# Designing a minibinder against UDP-N-acetylglucosamine O-acyltransferase

The target was acyl-[acyl-carrier-protein]--UDP-N-acetylglucosamine O-acyltransferase.

Target sequence: MDSTAAPAIHPTAIVDPAARVGADVRIGPYSIVGPDVDLGEGVVLHAHVVVGGRTSIGARTQIFPFASIGLPPQDLKFKGEESRLVIGADNVIREHVTMNPGTEGGGLLTQVGDNCLFMVGSHVAHDCRIGNRVILANNATLAGHVVVEDFAILGGLSAVHQFCRIGRHAMIGGMSAVDQDVIPYGLVMGERAHLNGLNLIGLKRRGYDRAAMRALRAAFDALFEDQGTLAERLAEIAAAHGDVPVVRELVDFVRNDASRGLCHPRPEERSQDRRAGRDSAGDAGDEG

Starting minibinder: MDFNDPELDWDFEDGKFTDGEARDLLNIFKFFRGLMRFIDVEPEFREYFLDVGGRFEDAYERGEVTLELFKEMFRALAQMDRRVEAAAS

Here is the predicted structure of the unmutated complex.
């Protein structure tokens, strides 16, 4: 019999008796847990945490002071419908983070995967779908209906417009405003976000070799050429590099027609990639 | 402590890299430099990372990136990436 399996709930916490509280849960002072909340095994709510709405939180997720989880969306059309917020396991949710449940217009669900880090003051709006191992740095803000795929990192004070998709392993630079879809492994920077290149470290992390990385670079260059239609460019990319899995992922992402267009490189950066013909640049200066 | 770990190498058996590859590393360095305002790493690695990145940025702007400096930058970025991931767990 394991007496440490029982929850440890500080006397000043207000936990509704209808809430489901798993084994080894810890709830700190002045925290509030609503009746429709489900806390998985080993969840830690620190002091001054509010968890409301129809929210489930997976095992071992930690929530830091002054986070507001599951409270009504800011969307003026929200009327108290029975919507959900589903948060996976092993997440770290830092101070002042806010997460809202879904709305009827978005399918009544906001979803967060596992092993994510939500740093101080970040926001997950209604109907967002966030994968696994995602990082939102301080005050990174997602508008409604945003999709963030696995391993993406959003820099501090970045903002993502509603309905945008942030591809797997994408990097969103700090203070960037993103209003279009970001390709997988895309690196985006600037006040008005533009693609600045590819996350080669993420590709290495996923086990891609140099040949695959260069195939993706060639696909990236071709995708944003000024010649032909997008469909024609995708067909050429698939013909030239479609046997490389990460290139297939890129093509599939682009062909999955979302409501937003693609985030693009700045025009001069697209033409600059054409100068990369110097094979021994490591031993010689750039031609400029 | 020696952060210059060849197990983190990208395969460079042909002894070459492209300008686009160097530019990607520079931009990833700039990304992590910004992110480090929010995610702490141990002071010895922070100092190393910023030193390698500074040297790389300077060399890139002058068109003087050597293969050895490119490899060192790549290794530093791979190590930073792992530290950022660990901060989430």
């Amino acid at each position: 019999m394991d007496s440490t399996a029982a929850p440890a709930i500080h006397p000043t916490a207000i936990v509704d008796p209808a809430a489901r509280v798993g084994a080894d849960v810890r709830i700190g002072p002045y925290s509030i847990v609503g009746p429709d909340v489900d806390l998985g095994e080993g969840v830690v709510l620190h002091a001054h945490v509010v968890v409301g709405g129809r929210t489930s939180i997976g095992a071992r997720t930690q929530i830091f002071p002054f986070a507001s989880i599951g409270l009504p969306p800011q969307d003026l059309k929200f009327k108290g419908e029975e919507s959900r917020l589903v948060i996976g396991a092993d997440n770290v949710i830092r101070e002042h983070v806010t997460m809202n449940p879904g709305t009827e217009g978005g399918g009544l669900l906001t979803q967060v995967g596992d092993n994510c880090l939500f740093m101080v003051g970040s926001h997950v709006a209604h109907d967002c779908r966030i994968g696994n191992r995602v990082i939102l740095a301080n005050n990174a803000t997602l508008a409604g209906h945003v999709v963030v795929e696995d391993f993406a990192i959003l820099g501090g004070l970045s903002a993502v417009h509603q309905f945008c998709r942030i591809g797997r392993h994408a990097m969103i630079g700090g203070m960037s405003a993103v209003d279009q879809d970001v390709i997988p492994y895309g690196l985006v920077m600037g006040e008005r976000a533009h693609l600045n290149g590819l996350n080669l470290i993420g590709l290495k992390r996923r086990g891609y070799d140099r040949a695959a990385m260069r195939a993706l670079r060639a696909a990236f260059d071709a995708l944003f050429e000024d010649q032909g239609t997008l469909a024609e460019r995708l067909a050429e990319i698939a013909a030239a590099h479609g046997d490389v899995p990460v290139v297939r992922e890129l093509v599939d992402f682009v062909r999955n027609d979302a409501s937003r267009g693609l985030c693009h490189p700045r025009p001069e950066e697209r033409s600059q990639d054409r100068r990369a013909g110097r094979d021994s640049a490591g031993d010689a200066g750039d031609e400029g | 402590m020696d952060f210059n770990d060849p197990e983190l190498d990208w395969d460079f058996e042909d002894g070459k890299f492209t300008d686009g590859e160097a530019r990607d590393l520079l931009n990833i360095f700039k990304f992590f430099r910004g992110l480090m305002r929010f995610i702490d790493v141990e002071p010895e690695f922070r100092e190393y990372f910023l030193d390698v990145g500074g040297r790389f940025e300077d060399a890139y702007e002058r068109g003087e990136v050597t293969l050895e400096l490119f490899k060192e930058m790549f290794r530093a970025l791979a190590q930073m990436d792992r530290r950022v991931e660990a901060a989430a767990s």

Binding was never measured; every structure and outcome here came from a prediction.

## The third helix and the middle of the first

The first trial, A87L with A88T, was predicted to be helpful. Both alanines, at the end of the binder's third helix, had only grazed the target. Leu87 now rested on target Leu117, while Thr88 lay against target Ile135 and hydrogen-bonded to target Arg133. Threonine's methyl and hydroxyl plausibly suited this mixed surface, though neither swap was tested alone. Both entered the parent sequence.

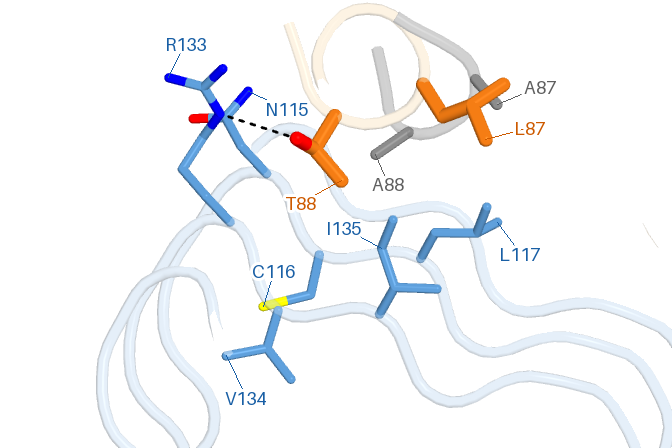
A87L and A88T near target Leu117, Arg133 and Ile135, with old side chains gray, new ones orange and target residues blue. These views use one predicted model apiece and draw its polar contacts as dashes; some don't hold up in repeat predictions, and the text doesn't count them.

Next came N27G, in the first helix, and it was predicted to be helpful. Asn27 had touched target Leu187 and hydrogen-bonded to the backbone of target Asn196. Glycine gave up both interactions, but binder Phe31 took over from Ile28 against that leucine. Removing the side chain may have let the helix settle more comfortably. The swap was kept.

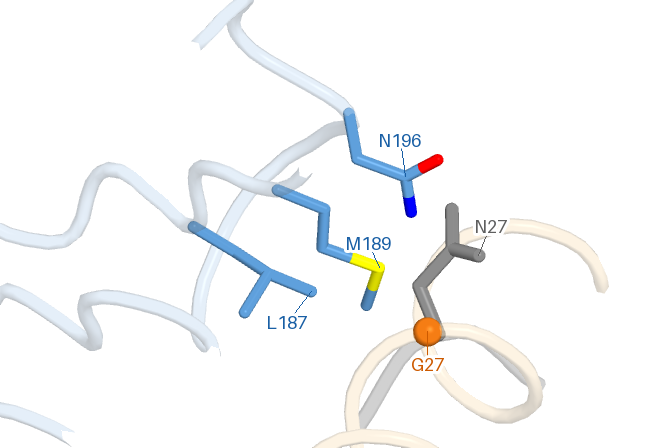
N27G beside target Leu187, Met189 and Asn196.

The prediction for R23K with A78M was that the pair would be helpful. In the first helix, Arg23 had sat near the like charge of target Arg217; lysine, though still positive, avoided that encounter. In the third, Ala78 had scarcely reached target Ile201, whereas Met78 lay against it and Lys204, with a backbone hydrogen bond to target Arg205. Less repulsion, fuller packing or both could have contributed. Both swaps were carried forward.

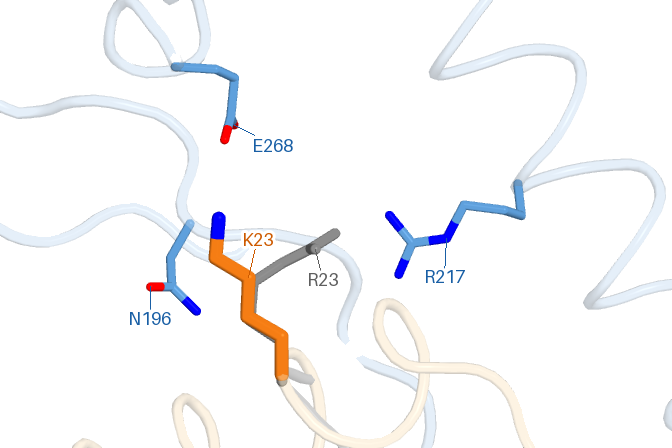
R23K with target Asn196, Arg217 and Glu268.

## Along the first helix and the loop before it

D19P and F38L together were predicted to be harmless, with no clear gain. Asp19 had no lasting target contact, and proline only brushed the target's tail. At the helix's far end, Phe38 had covered target Met119, Asn138 and Gly156; leucine retained only Asn138, suggesting the ring was dispensable. The parent sequence stayed unchanged.

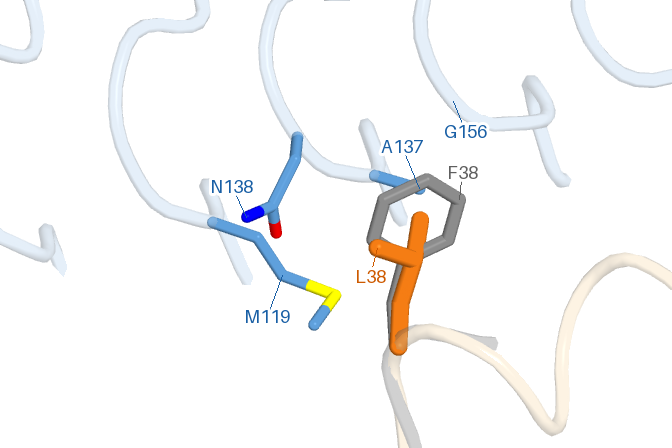
F38L near target Met119, Asn138 and Gly156.

The fifth trial combined L25I and G27H and was predicted to be very harmful. Ile25 leaned on target Leu200 just as leucine had. His27 filled the space glycine had left, touching target Leu187 and bonding to the backbone of target Asn196. Crowding was a plausible cause, although branched isoleucine also suits a helix less well than leucine. Neither was kept.

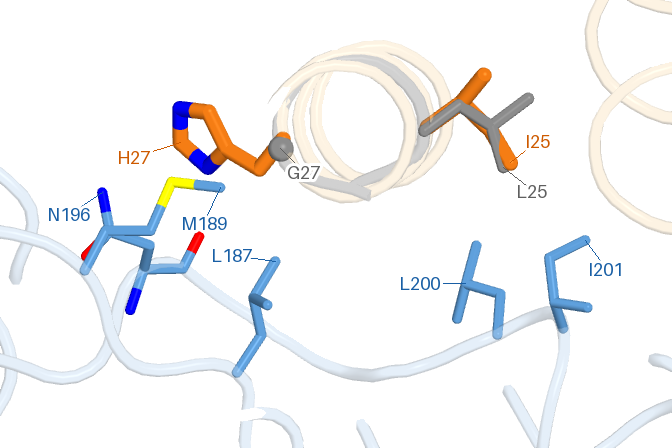
G27H and L25I with target Leu187, Asn196 and Leu200.

Pairing F12L with F38L was predicted to be harmless. In the binder's opening loop, Leu12 rested on target Arg210 as phenylalanine had, while Leu38 again kept only target Asn138. Binder Glu21 lost its salt bridge to target Arg214 at no evident cost. Neither ring seemed essential, but without a gain the parent sequence stood.

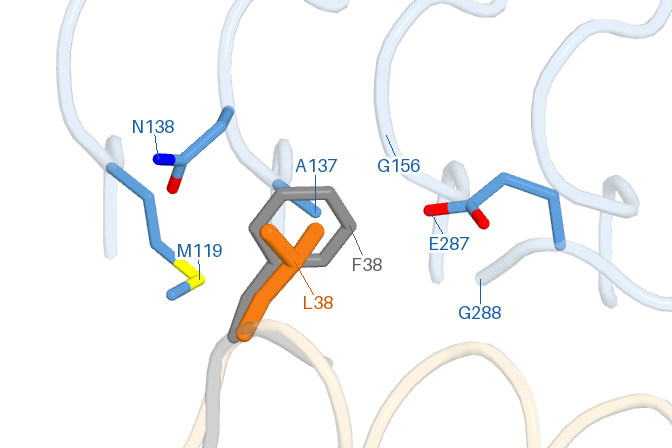
F38L beside target Met119, Ala137, Asn138 and Gly156.

D14L with F31W was predicted to be strongly harmful. Leucine removed the salt bridge from the loop's Asp14 to target Arg214. Phe31 had nestled among target Ile153, Met171, Ile172, Gly173 and Leu187; tryptophan lost Gly173 but hydrogen-bonded to the Ile172 backbone. The missing charge or the larger ring could have been responsible, and both swaps were dropped.

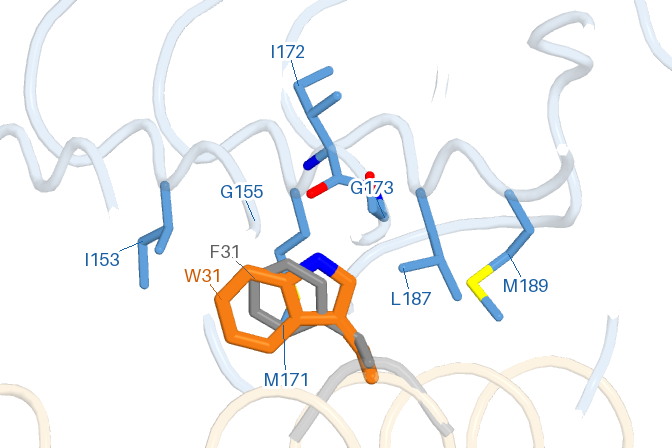
F31W among target Ile153, Met171, Ile172, Gly173 and Leu187.

G27V, tried alone, was predicted to be very harmful and was discarded. Valine pressed on target Leu187 and Asn196, which glycine had only skimmed. Binder Ile28 shifted from target Leu200 to Leu187, and binder Phe31 lost its hold on Leu187. This partly reversed the rearrangement seen with N27G, suggesting that a side chain here unseated its neighbours.

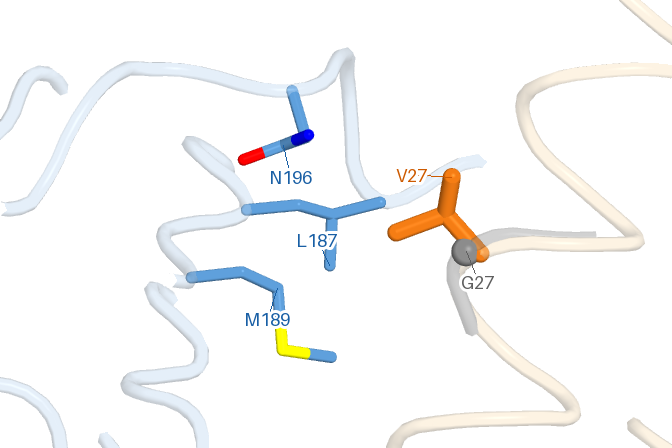
G27V facing target Leu187, Met189 and Asn196.

In the ninth trial, D11Q and I28Y were predicted to be severely harmful. Gln11 lost the backbone hydrogen bond that Asp11 had made with target Arg210. Ile28 had fitted among target Met171, Asn199, Leu200 and Ile201; tyrosine added a hydrogen bond to Asn199 but left Leu200, as did binder Trp10. The ring may have been too bulky, though the loop swap could have shared the blame. Neither was retained.

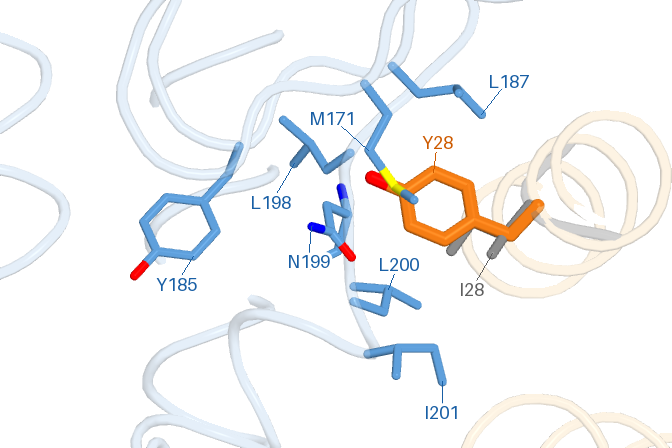
I28Y among target Met171, Asn199, Leu200 and Ile201.

## The acidic residues and their partners

Y60T with E85F was predicted to be harmful, so the parent sequence remained. Position 60, in the second helix, made no lasting target contact with either side chain. Glu85, in the third, had formed salt bridges with target Arg133, Arg205 and Arg206. Phenylalanine traded these for packing on target Ile135, Phe151, Ile153 and Arg205, probably a poor exchange beside so much positive charge.

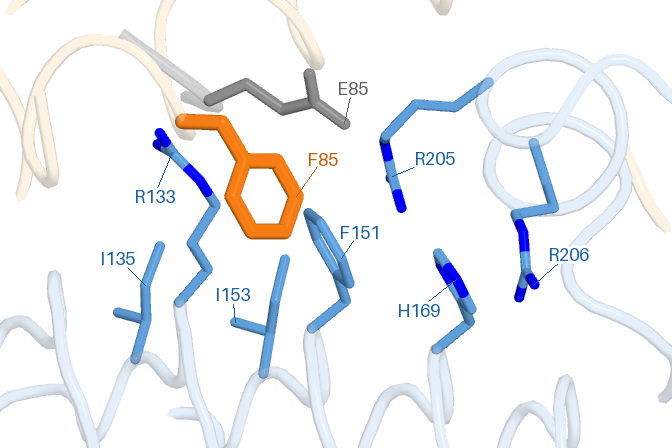
E85F with target Arg133, Ile135, Phe151, Arg205 and Arg206.

Combining D11E with Y60T was predicted to be harmful. Glu11 kept aspartate's charge but lost the backbone hydrogen bond to target Arg210, hinting that length mattered in this loop. Thr60 again stayed clear of the target, so contacts could not reveal its part here or in the previous trial. Both swaps were set aside.

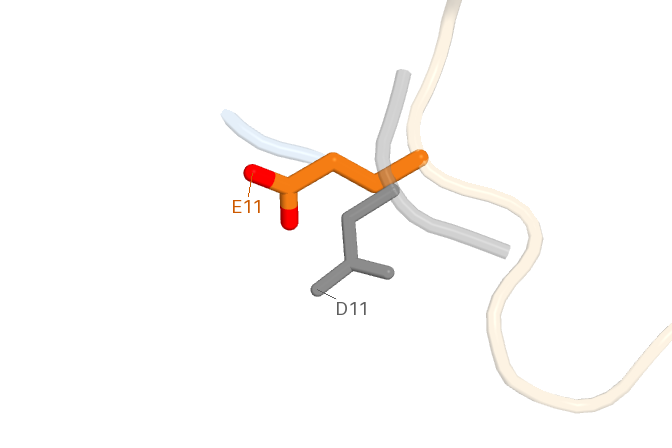
D11E, with no target residue near enough to be drawn.

For E21M with F31W, the predicted effect was very harmful. In the first helix, Met21 still touched target Leu200 and Met213 but could not make glutamate's salt bridges to target Arg210 and Arg214. Trp31 again bonded to the backbone of target Ile172, this time losing both Gly173 and Leu187. Each tryptophan trial had also removed an acid, so the ring's own cost remained uncertain. Neither swap was adopted.

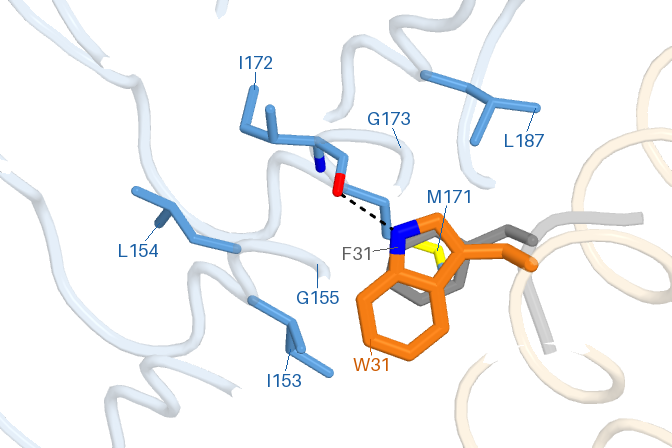
F31W beside target Ile153, Met171, Ile172, Gly173 and Leu187.

## Across the first and third helices

G27N and M78S were predicted to be highly harmful together. Asn27 recovered its hydrogen bond to the backbone of target Asn196, and binder Phe31 again lost target Leu187. Ser78 hardly reached target Ile201 and gave up methionine's contacts with target Lys204 and Arg205. Bulk had apparently been added where space was tight and removed where it was useful. Both were rejected.

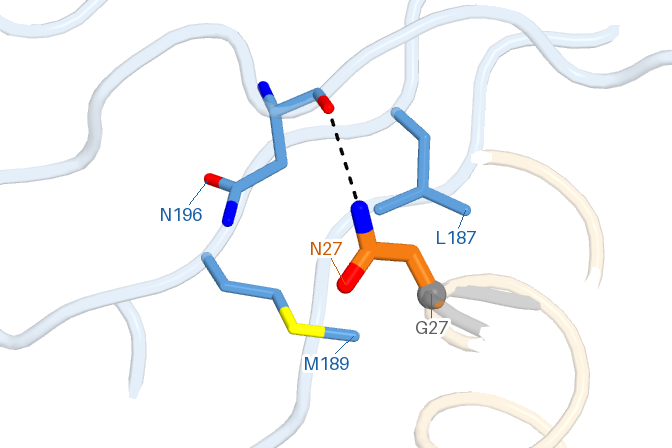
G27N near target Leu187, Met189 and Asn196.

The pair I39T and E85M was predicted to be harmful. Just past the first helix, the smaller, more polar Thr39 largely lost isoleucine's packing on target Met119. Met85 touched target Ile153 and Arg205 and made a backbone hydrogen bond with target Arg133, but glutamate's salt bridges were gone. Lost charge was again a plausible cause, though not an isolated one. The parent sequence was unchanged.

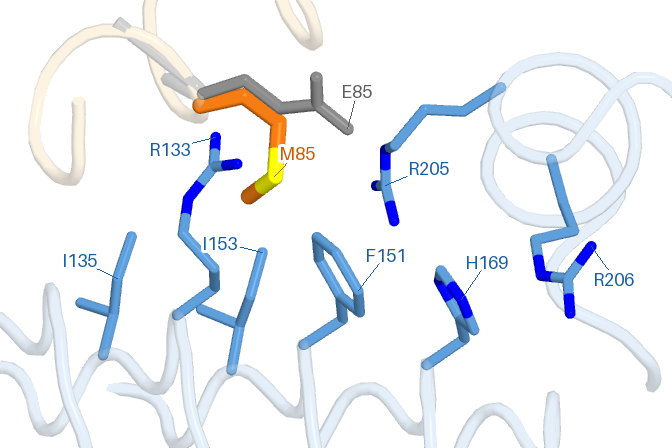
E85M with target Arg133, Ile153, Arg205 and Arg206.

V84A with T88V was predicted to be harmful. Val84 had only brushed target Ile135 and Ile153, and alanine reached less still. Val88 spread onto target Asn115, Cys116 and Leu117 and kept the backbone hydrogen bond with target Arg133, but lost threonine's side-chain bond to it. Binder Glu85 also lost its salt bridge to that arginine. The extra packing seemingly did not compensate, and neither swap was kept.

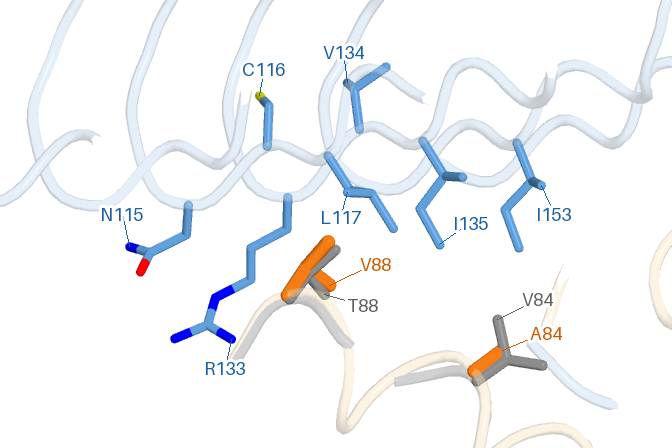
T88V and V84A near target Leu117, Arg133, Ile135 and Ile153.

## The whole interface

The best design overall carried R23K, N27G, A78M, A87L and A88T. It was predicted to be far better than the starting design, with a confidently modelled interface.

Final sequence: MDFNDPELDWDFEDGKFTDGEAKDLLGIFKFFRGLMRFIDVEPEFREYFLDVGGRFEDAYERGEVTLELFKEMFRALMQMDRRVEALTS

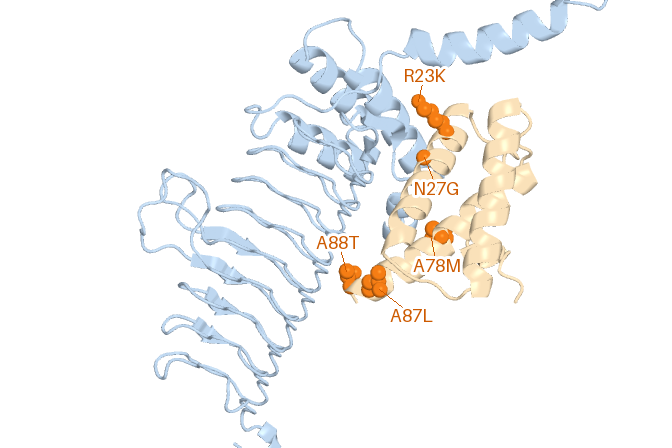
The final complex, with the target pale blue, the binder pale orange and side chains changed from the start as orange spheres.

The predictions favored a hydrophobic centre. Binder Ile28 and Phe31 covered the surface around target Met171; binder Trp10 and Leu25 met target Leu200; and binder Phe74, Leu77 and Met78 met target Ile201. The clearest preference was for glycine at binder position 27, since asparagine and valine each did worse in single-swap comparisons.

Around that centre, the predictions favored acids facing the target's arginines: binder Asp14, Glu21, Asp24, Asp81 and Glu85, with Asp11 supporting the loop. They also favored Lys23, Leu87 and a hydroxyl-bearing Thr88, although these preferences rested on paired swaps. Binder positions 12 and 38 tolerated leucine.

The changes to avoid, by these predictions, were a side chain at binder position 27 and, less certainly, larger rings at 28 or 31 and hydrophobic replacements for the salt-bridging acids. Against this target, a new hydrogen bond or broader contact did not by itself signal a better design.